The target is the protein with UniProt accession Q9LSS7.

Target sequence: MGNTSDDDKILSYEDVVLRRSDLDILNGPIFLNDRVIEFYLSFLSTVHSSTTISLIPPSIAFWISNCPDTEYLKDFMKPLNLRDKDLLILPVNDNSNVEVAEGGLHWSLLVYYKEANTFVHHDSYMGVNRWSAKQLFKAVSPFVSNGDASYKECTDTPQQKNGYDCGVFLLATARVICEWFSSGGMKNRDELWFANVKETVPDLVNHLREEILALIKKLMSESVSK

Starting antibody Fv, with heavy (HC) and light (LC) chains each numbered sequentially: VH: QVQLQESGPGLVKPSQTLSLTCSFSGFSLSTSGVGVGWIRQPSGKGLEWLAHIYWDDDKSYNPSLKSRLTISKDTSKNQVSLKITSVTAADTAVYFCARYPGSTFDYWGQGTLVTVSS VL: DIQMTQSTSSLSASVGDRVTITCRASQGISNYLSWYQQKPGKAVKLLIYYASSLQSGVPSRFSGSGSGTDYTLTISSLQQEDFATYFCQQSYSTPYTFGQGTKLEIK

All structures and binding effects here come from computation, not measurement.

## Step 1

What does HC Pro101→Trp + LC Tyr50→Ala do? It adds a large ring to CDR-H3 and removes one from CDR-L2. The starting design, our baseline, cannot be placed reliably on the target, so the old contacts are unknown.

The variant ranks just as poorly and is equally hard to place. The baseline stays.

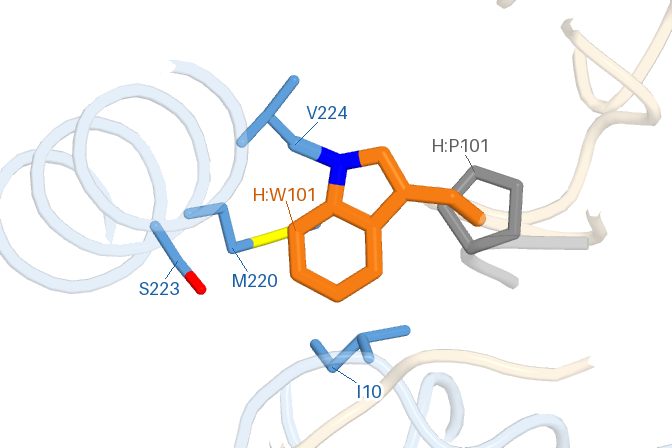
HC Pro101→Trp near target Ile10, Met220 and Val224, with the old binder overlaid on the new pose (old side chain gray, new orange, target residues blue). Each close-up shows one of several predicted models, with close polar atoms joined by dashes; the text follows the consensus of the predictions, so the two can differ.

## Step 2

How does HC Lys59→Tyr + LC Tyr50→Ala fare? Here the new ring replaces a positive charge in CDR-H2, again with no known contacts.

The pair is predicted to be neutral and is dropped. Its position on the target remains uncertain.

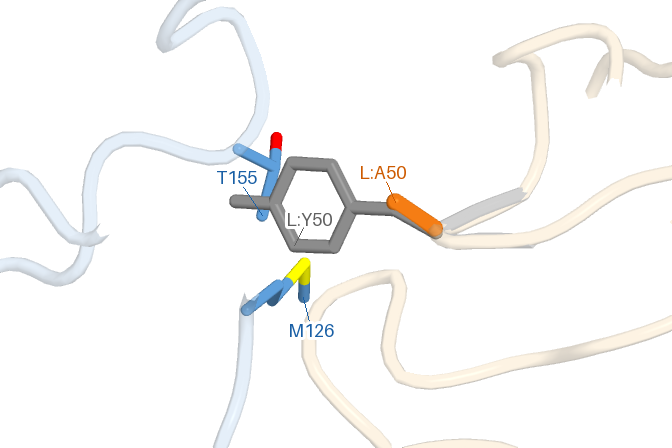
LC Tyr50→Ala near target Met126 and Thr155, with the old binder overlaid on the new pose.

## Step 3

What if the ring goes into CDR-L1, with LC Ser30→Phe + LC Tyr50→Ala? Neither old residue has an established partner.

The ranking is as poor as before, with no dependable interface to interpret. Neither replacement is kept.

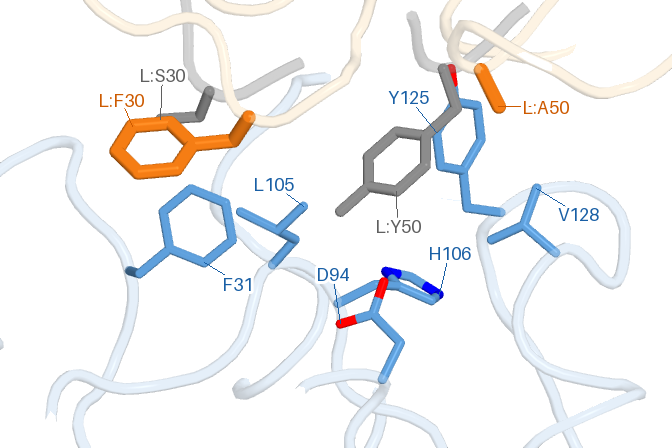
LC Ser30→Phe + LC Tyr50→Ala with target Phe31, Asp94, Leu105 and Tyr125.

## Step 4

What comes of HC Pro101→Tyr + LC Tyr50→Ala? With the old contacts still unknown, this trades the rigid CDR-H3 proline for a ring bearing a hydroxyl.

It ranks level with the baseline, which stays. No trustworthy binding mode emerges.

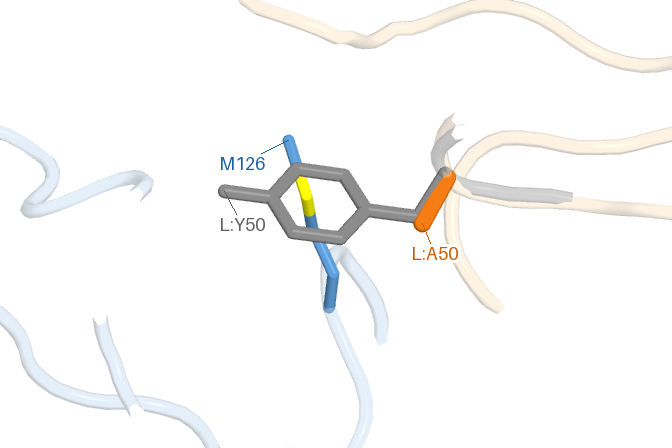
LC Tyr50→Ala near target Met126, with the old binder overlaid on the new pose.

## Step 5

What does HC His52→Tyr do alone? This CDR-H2 histidine, whose partners are unknown, gives way to a longer aromatic side chain.

The design ranks far better and becomes the baseline. It now has a credible pose, with HC Tyr52 against target Lys161. A tyrosine ring suits both lysine's hydrocarbon stem and its positive tip, which may help anchor the antibody.

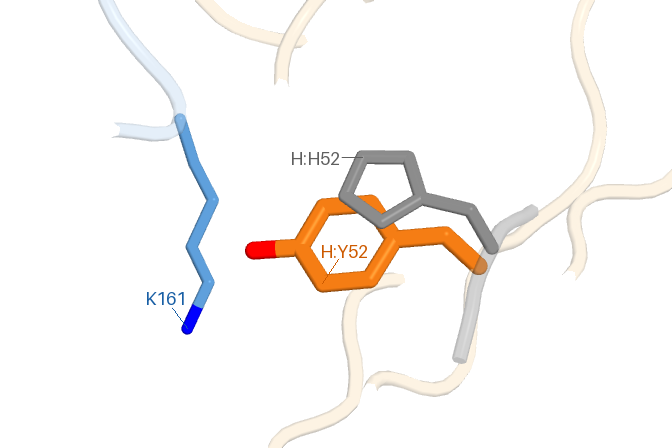
HC His52→Tyr with target Lys161.

## Step 6

How does HC Asp56→Tyr + HC Gly102→Ala + LC Gly28→Arg compare? HC Asp56 in CDR-H2 grazes target Lys161 and Pro202, and HC Gly102 in CDR-H3 brushes target Tyr125, Gln159 and Gln160. LC Gly28 in CDR-L1 has no lasting contact.

This is expected to be a far weaker binder and is dropped. The pose becomes unreliable, and this step cannot single out a cause.

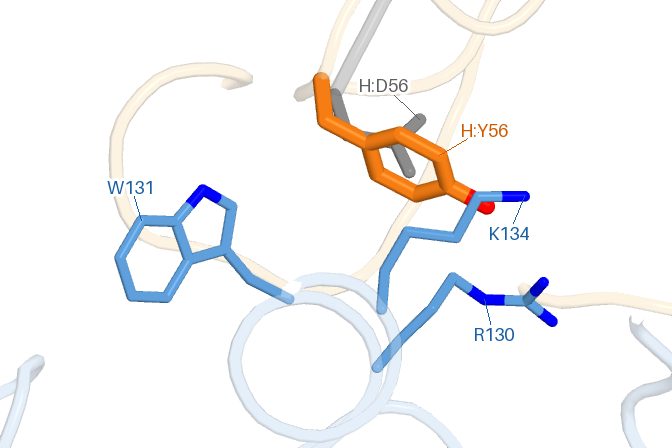
HC Asp56→Tyr near target Arg130, Trp131 and Lys134, with the old binder overlaid on the new pose.

## Step 7

What happens when two glycines gain side chains, in HC Gly35→Ser + HC Gly102→Ala? The first, in CDR-H1, has no regular partner, while the second lightly meets target Tyr125, Gln159 and Gln160.

The pair is predicted to be strongly deleterious, so the baseline stands. The pose is again lost, casting suspicion on the replacement shared with step 6.

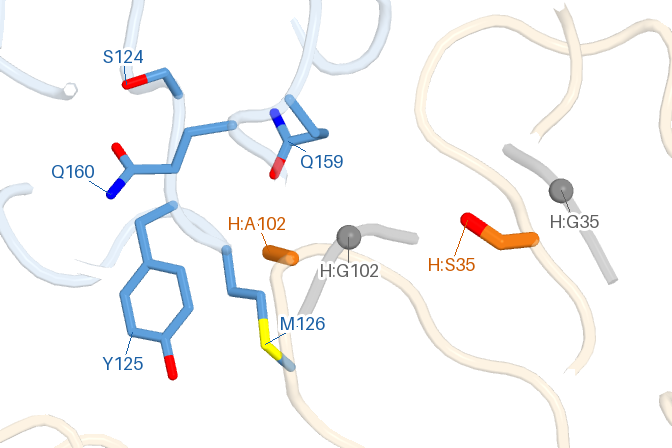
HC Gly35→Ser + HC Gly102→Ala with target Tyr125, Met126, Gln159 and Gln160.

## Step 8

What is the effect of HC Gly102→Ala by itself? It adds one methyl group where the loop skims target Tyr125, Gln159 and Gln160.

It ranks far worse and is not kept. In this baseline, the methyl alone is enough to unsettle the pose. Space may be tight, or the loop may need glycine's backbone freedom in this setting.

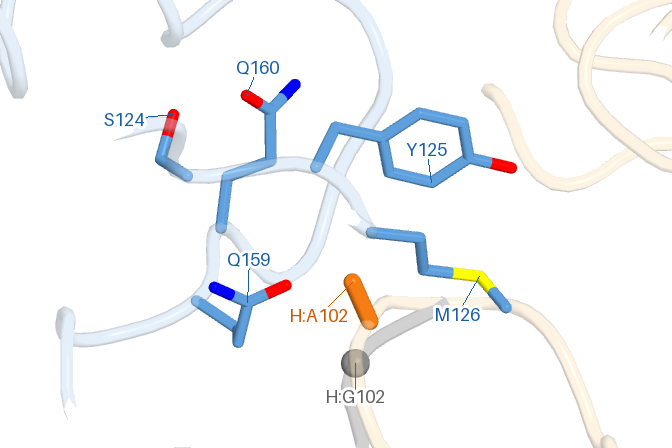
HC Gly102→Ala with target Tyr125, Met126, Gln159 and Gln160.

## Step 9

What follows from HC Ser30→Thr + HC Gly102→Leu + LC Ser34→Glu + LC Tyr50→Met? In CDR-H1, the HC Ser30 backbone hydrogen-bonds to target Lys198. HC Gly102 and LC Ser34 (CDR-L1) both graze target Tyr125. LC Tyr50 hydrogen-bonds to target Asp94 and rests on target Tyr125 and Val128.

The set is predicted to weaken binding greatly and is discarded. No reliable pose remains. Bulk at HC 102 and loss of the tyrosine's contacts are plausible causes, but neither is isolated.

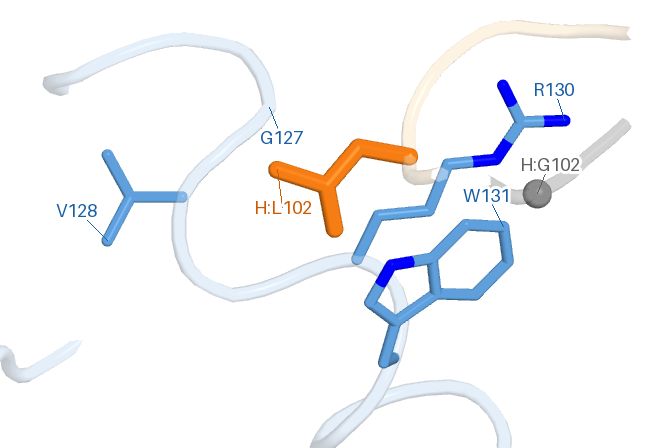
HC Gly102→Leu near target Gly127, Val128, Arg130 and Trp131, with the old binder overlaid on the new pose.

## Step 10

How does HC Ser30→Asp + HC Gly33→Ser + HC Gly102→Ala + LC Gly28→Arg + LC Ser30→Thr fare? HC Ser30 has its backbone bond to target Lys198, and HC Gly102 its light contacts around target Tyr125. LC Ser30 just reaches target Leu105. HC Gly33 (CDR-H1) and LC Gly28 lack steady partners.

The design ranks better, and all five replacements enter the baseline.

HC Ser33 hydrogen-bonds to the side chain and backbone of target Asp156. HC Ala102 nestles against target Tyr125 and Gln159, and LC Thr30 against target Leu105. HC Asp30 only grazes target Lys198, and LC Arg28 stays unpartnered. HC Ser103 switches its hydrogen bond from the target Gln160 backbone to target Tyr125, while HC Tyr54 loses one to the target Gln159 backbone.

The alanine that was deleterious alone is thus tolerated here. Perhaps the new serine's bonds support a slightly shifted fit with room for the methyl, though no single replacement can be credited.

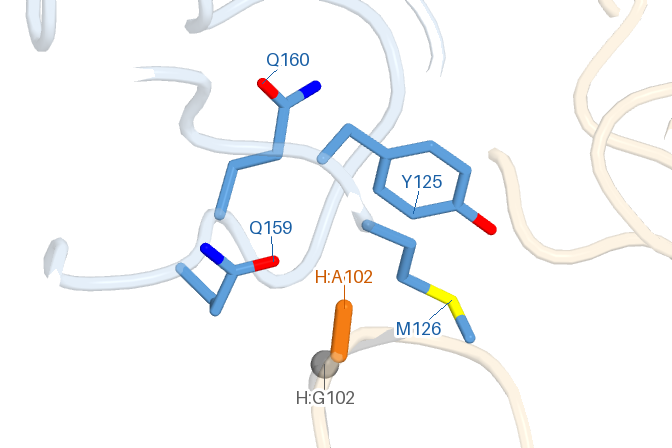
HC Gly102→Ala with target Tyr125, Met126, Gln159 and Gln160.

## Step 11

What does HC Ser33→Tyr + LC Asn31→Phe + LC Tyr49→Ile + LC Tyr50→Ile do? HC Ser33 bonds to target Asp156, and LC Asn31 in CDR-L1 lies against target Leu105. Framework LC Tyr49 covers target Met126 and Val128, while LC Tyr50 covers target Tyr125 and Val128.

A weaker binder is expected, so the baseline holds.

HC Tyr33 still touches target Asp156 but hydrogen-bonds to target Lys198 instead, which loses its packing with HC Trp55. LC Phe31 meets target Asn97, Gly104 and Leu105, and both isoleucines retain the tyrosines' packing partners. LC Thr30 leaves target Leu105 for target Glu102, with which LC Arg28 forms a salt bridge. These gains may not repay the lost bonds to target Asp156.

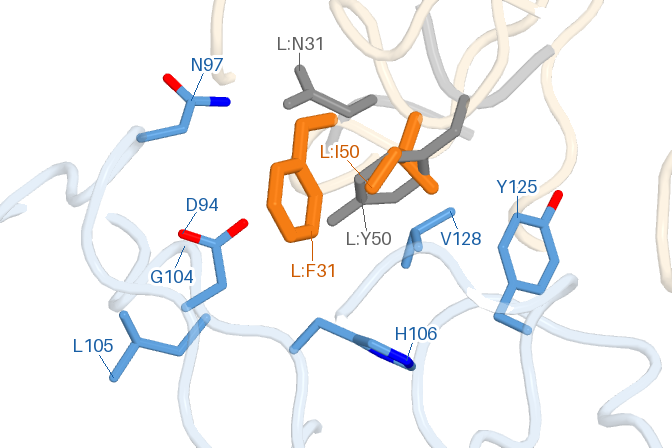
LC Asn31→Phe + LC Tyr50→Ile with target Asn97, Gly104, Leu105, Tyr125 and Val128.

## Step 12

Where does HC Asp30→Ser + HC Asp57→Lys + LC Ser34→Ala + LC Ala51→Thr + LC Thr94→Glu rank? HC Asp30 brushes target Lys198. The others, in CDR-H2, L1, L2 and L3 respectively, make no persistent contact.

It ranks slightly better and is carried forward whole. The restored HC Ser30 still only brushes target Lys198, LC Glu94 just reaches target Lys161, and the other three remain unpartnered. HC Thr104 gains a hydrogen bond to target Tyr125. That bond, or attraction between glutamate and lysine, could explain the small gain.

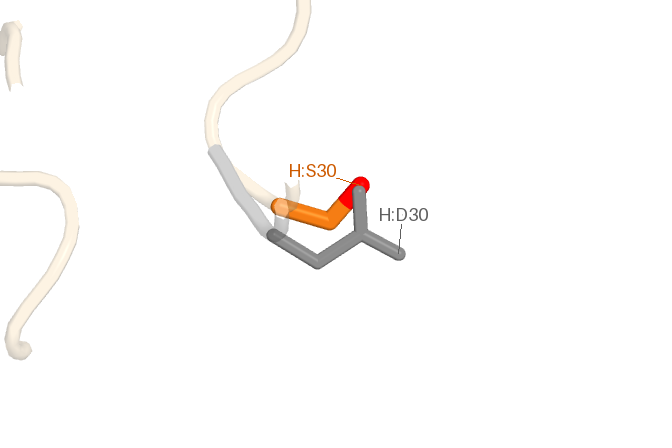
HC Asp30→Ser, with no target residue close enough to be drawn.

## Step 13

What does LC Thr30→Trp change? The small, branched threonine sits against target Leu105.

It is predicted to weaken binding sharply and is dropped. The tryptophan contacts target Phe31 as well as Leu105, but distant contacts shift. HC Tyr52 and HC Tyr100 lose their packing against target Lys161, as does HC Ala102 against target Met126.

New hydrogen bonds to target Lys198 and Gln159 appear, along with a salt bridge from HC Asp56 to target Lys161. The bulky ring may tilt the antibody, costing central packing that these polar contacts cannot replace.

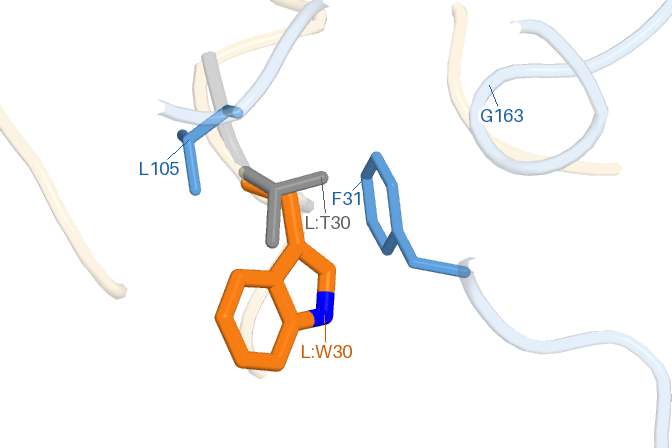
LC Thr30→Trp with target Phe31, Leu105 and Gly163.

## Step 14

How does HC Ser30→Gln + HC Pro101→Trp + HC Ser103→Glu compare? HC Ser30 grazes target Lys198. In CDR-H3, HC Pro101 rests on target Met126, while HC Ser103 hydrogen-bonds to target Tyr125 and touches target Lys161.

The trio ranks far worse, leaving the baseline unchanged. The antibody can no longer be placed with confidence. Two larger side chains may overfill a closely fitted CDR-H3, although the three effects cannot be separated.

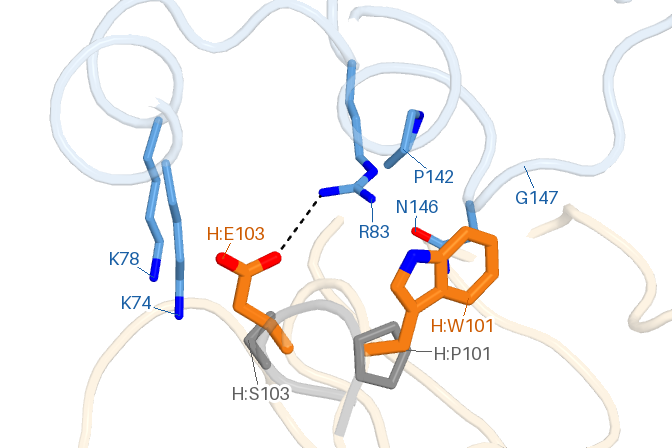
HC Pro101→Trp + HC Ser103→Glu near target Lys74, Lys78, Arg83 and Pro142, with the old binder overlaid on the new pose.

## Step 15

What about HC Lys57→Arg? This CDR-H2 lysine has no consistent target contact.

The replacement is predicted to be neutral, and lysine stays. Arginine finds no partner either, so keeping the same charge probably changes little.

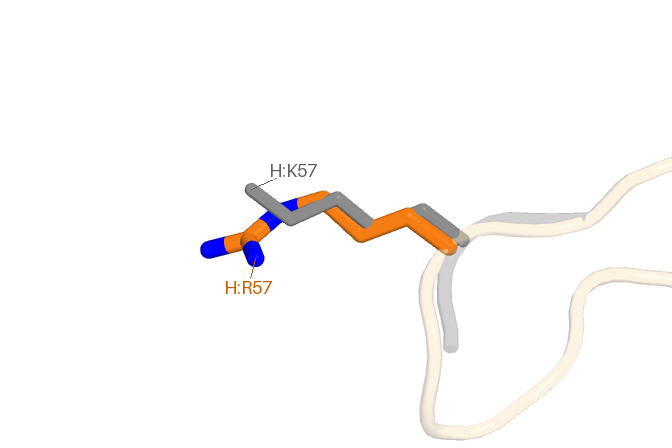
HC Lys57→Arg, with no target residue close enough to be drawn.

## What the predictions favor

The best design is that of step 12, which ranks far better than the start and has a confidently modelled interface. It carries HC Gly33→Ser + HC His52→Tyr + HC Asp57→Lys + HC Gly102→Ala + LC Gly28→Arg + LC Ser30→Thr + LC Ser34→Ala + LC Ala51→Thr + LC Thr94→Glu.

Its sequence: VH: QVQLQESGPGLVKPSQTLSLTCSFSGFSLSTSSVGVGWIRQPSGKGLEWLAYIYWDKDKSYNPSLKSRLTISKDTSKNQVSLKITSVTAADTAVYFCARYPASTFDYWGQGTLVTVSS VL: DIQMTQSTSSLSASVGDRVTITCRASQRITNYLAWYQQKPGKAVKLLIYYTSSLQSGVPSRFSGSGSGTDYTLTISSLQQEDFATYFCQQSYSEPYTFGQGTKLEIK

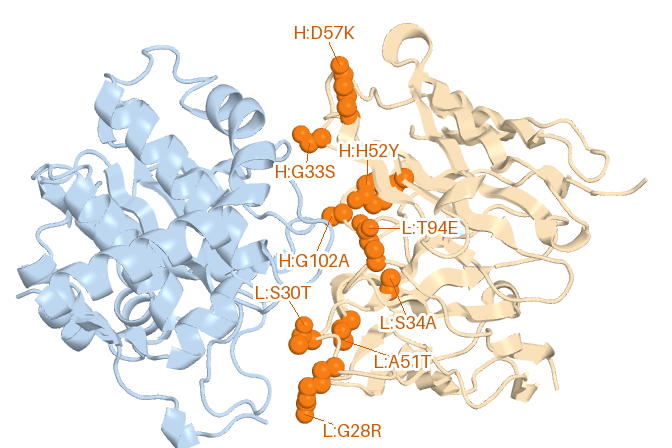
The whole final complex, with the target pale blue, the binder pale orange and side chains that differ from the start as orange spheres.

The predictions favor aromatic rings around target Lys161. HC Tyr52, Tyr54 and Tyr100 supply them, backed by a salt bridge from HC Asp58 and a bond from LC Tyr96 to the lysine's backbone. Only HC Tyr52 has its predicted benefit shown by a single replacement.

Target Tyr125, Met126 and Val128 suit compact residues at HC 101–104, flanked by LC Tyr32, Tyr49 and Tyr50. The hydroxyls of HC Ser103, HC Thr104 and LC Ser91 hydrogen-bond to target Tyr125.

Around these patches, the favored design has a small hydrogen-bonding residue at HC 33 for target Asp156 and a modest side chain at LC 30 for target Leu105. HC Trp55 covers target Lys198 and Pro202, and LC Tyr92 meets target Gly163 and Tyr164.

The predictions argue against tryptophan at LC 30 and, less directly, against bulk in CDR-H3 or at HC 33. Even alanine at HC 102 depends on its accompanying replacements, and extra contacts at the rim appear a poor trade for packing around target Lys161.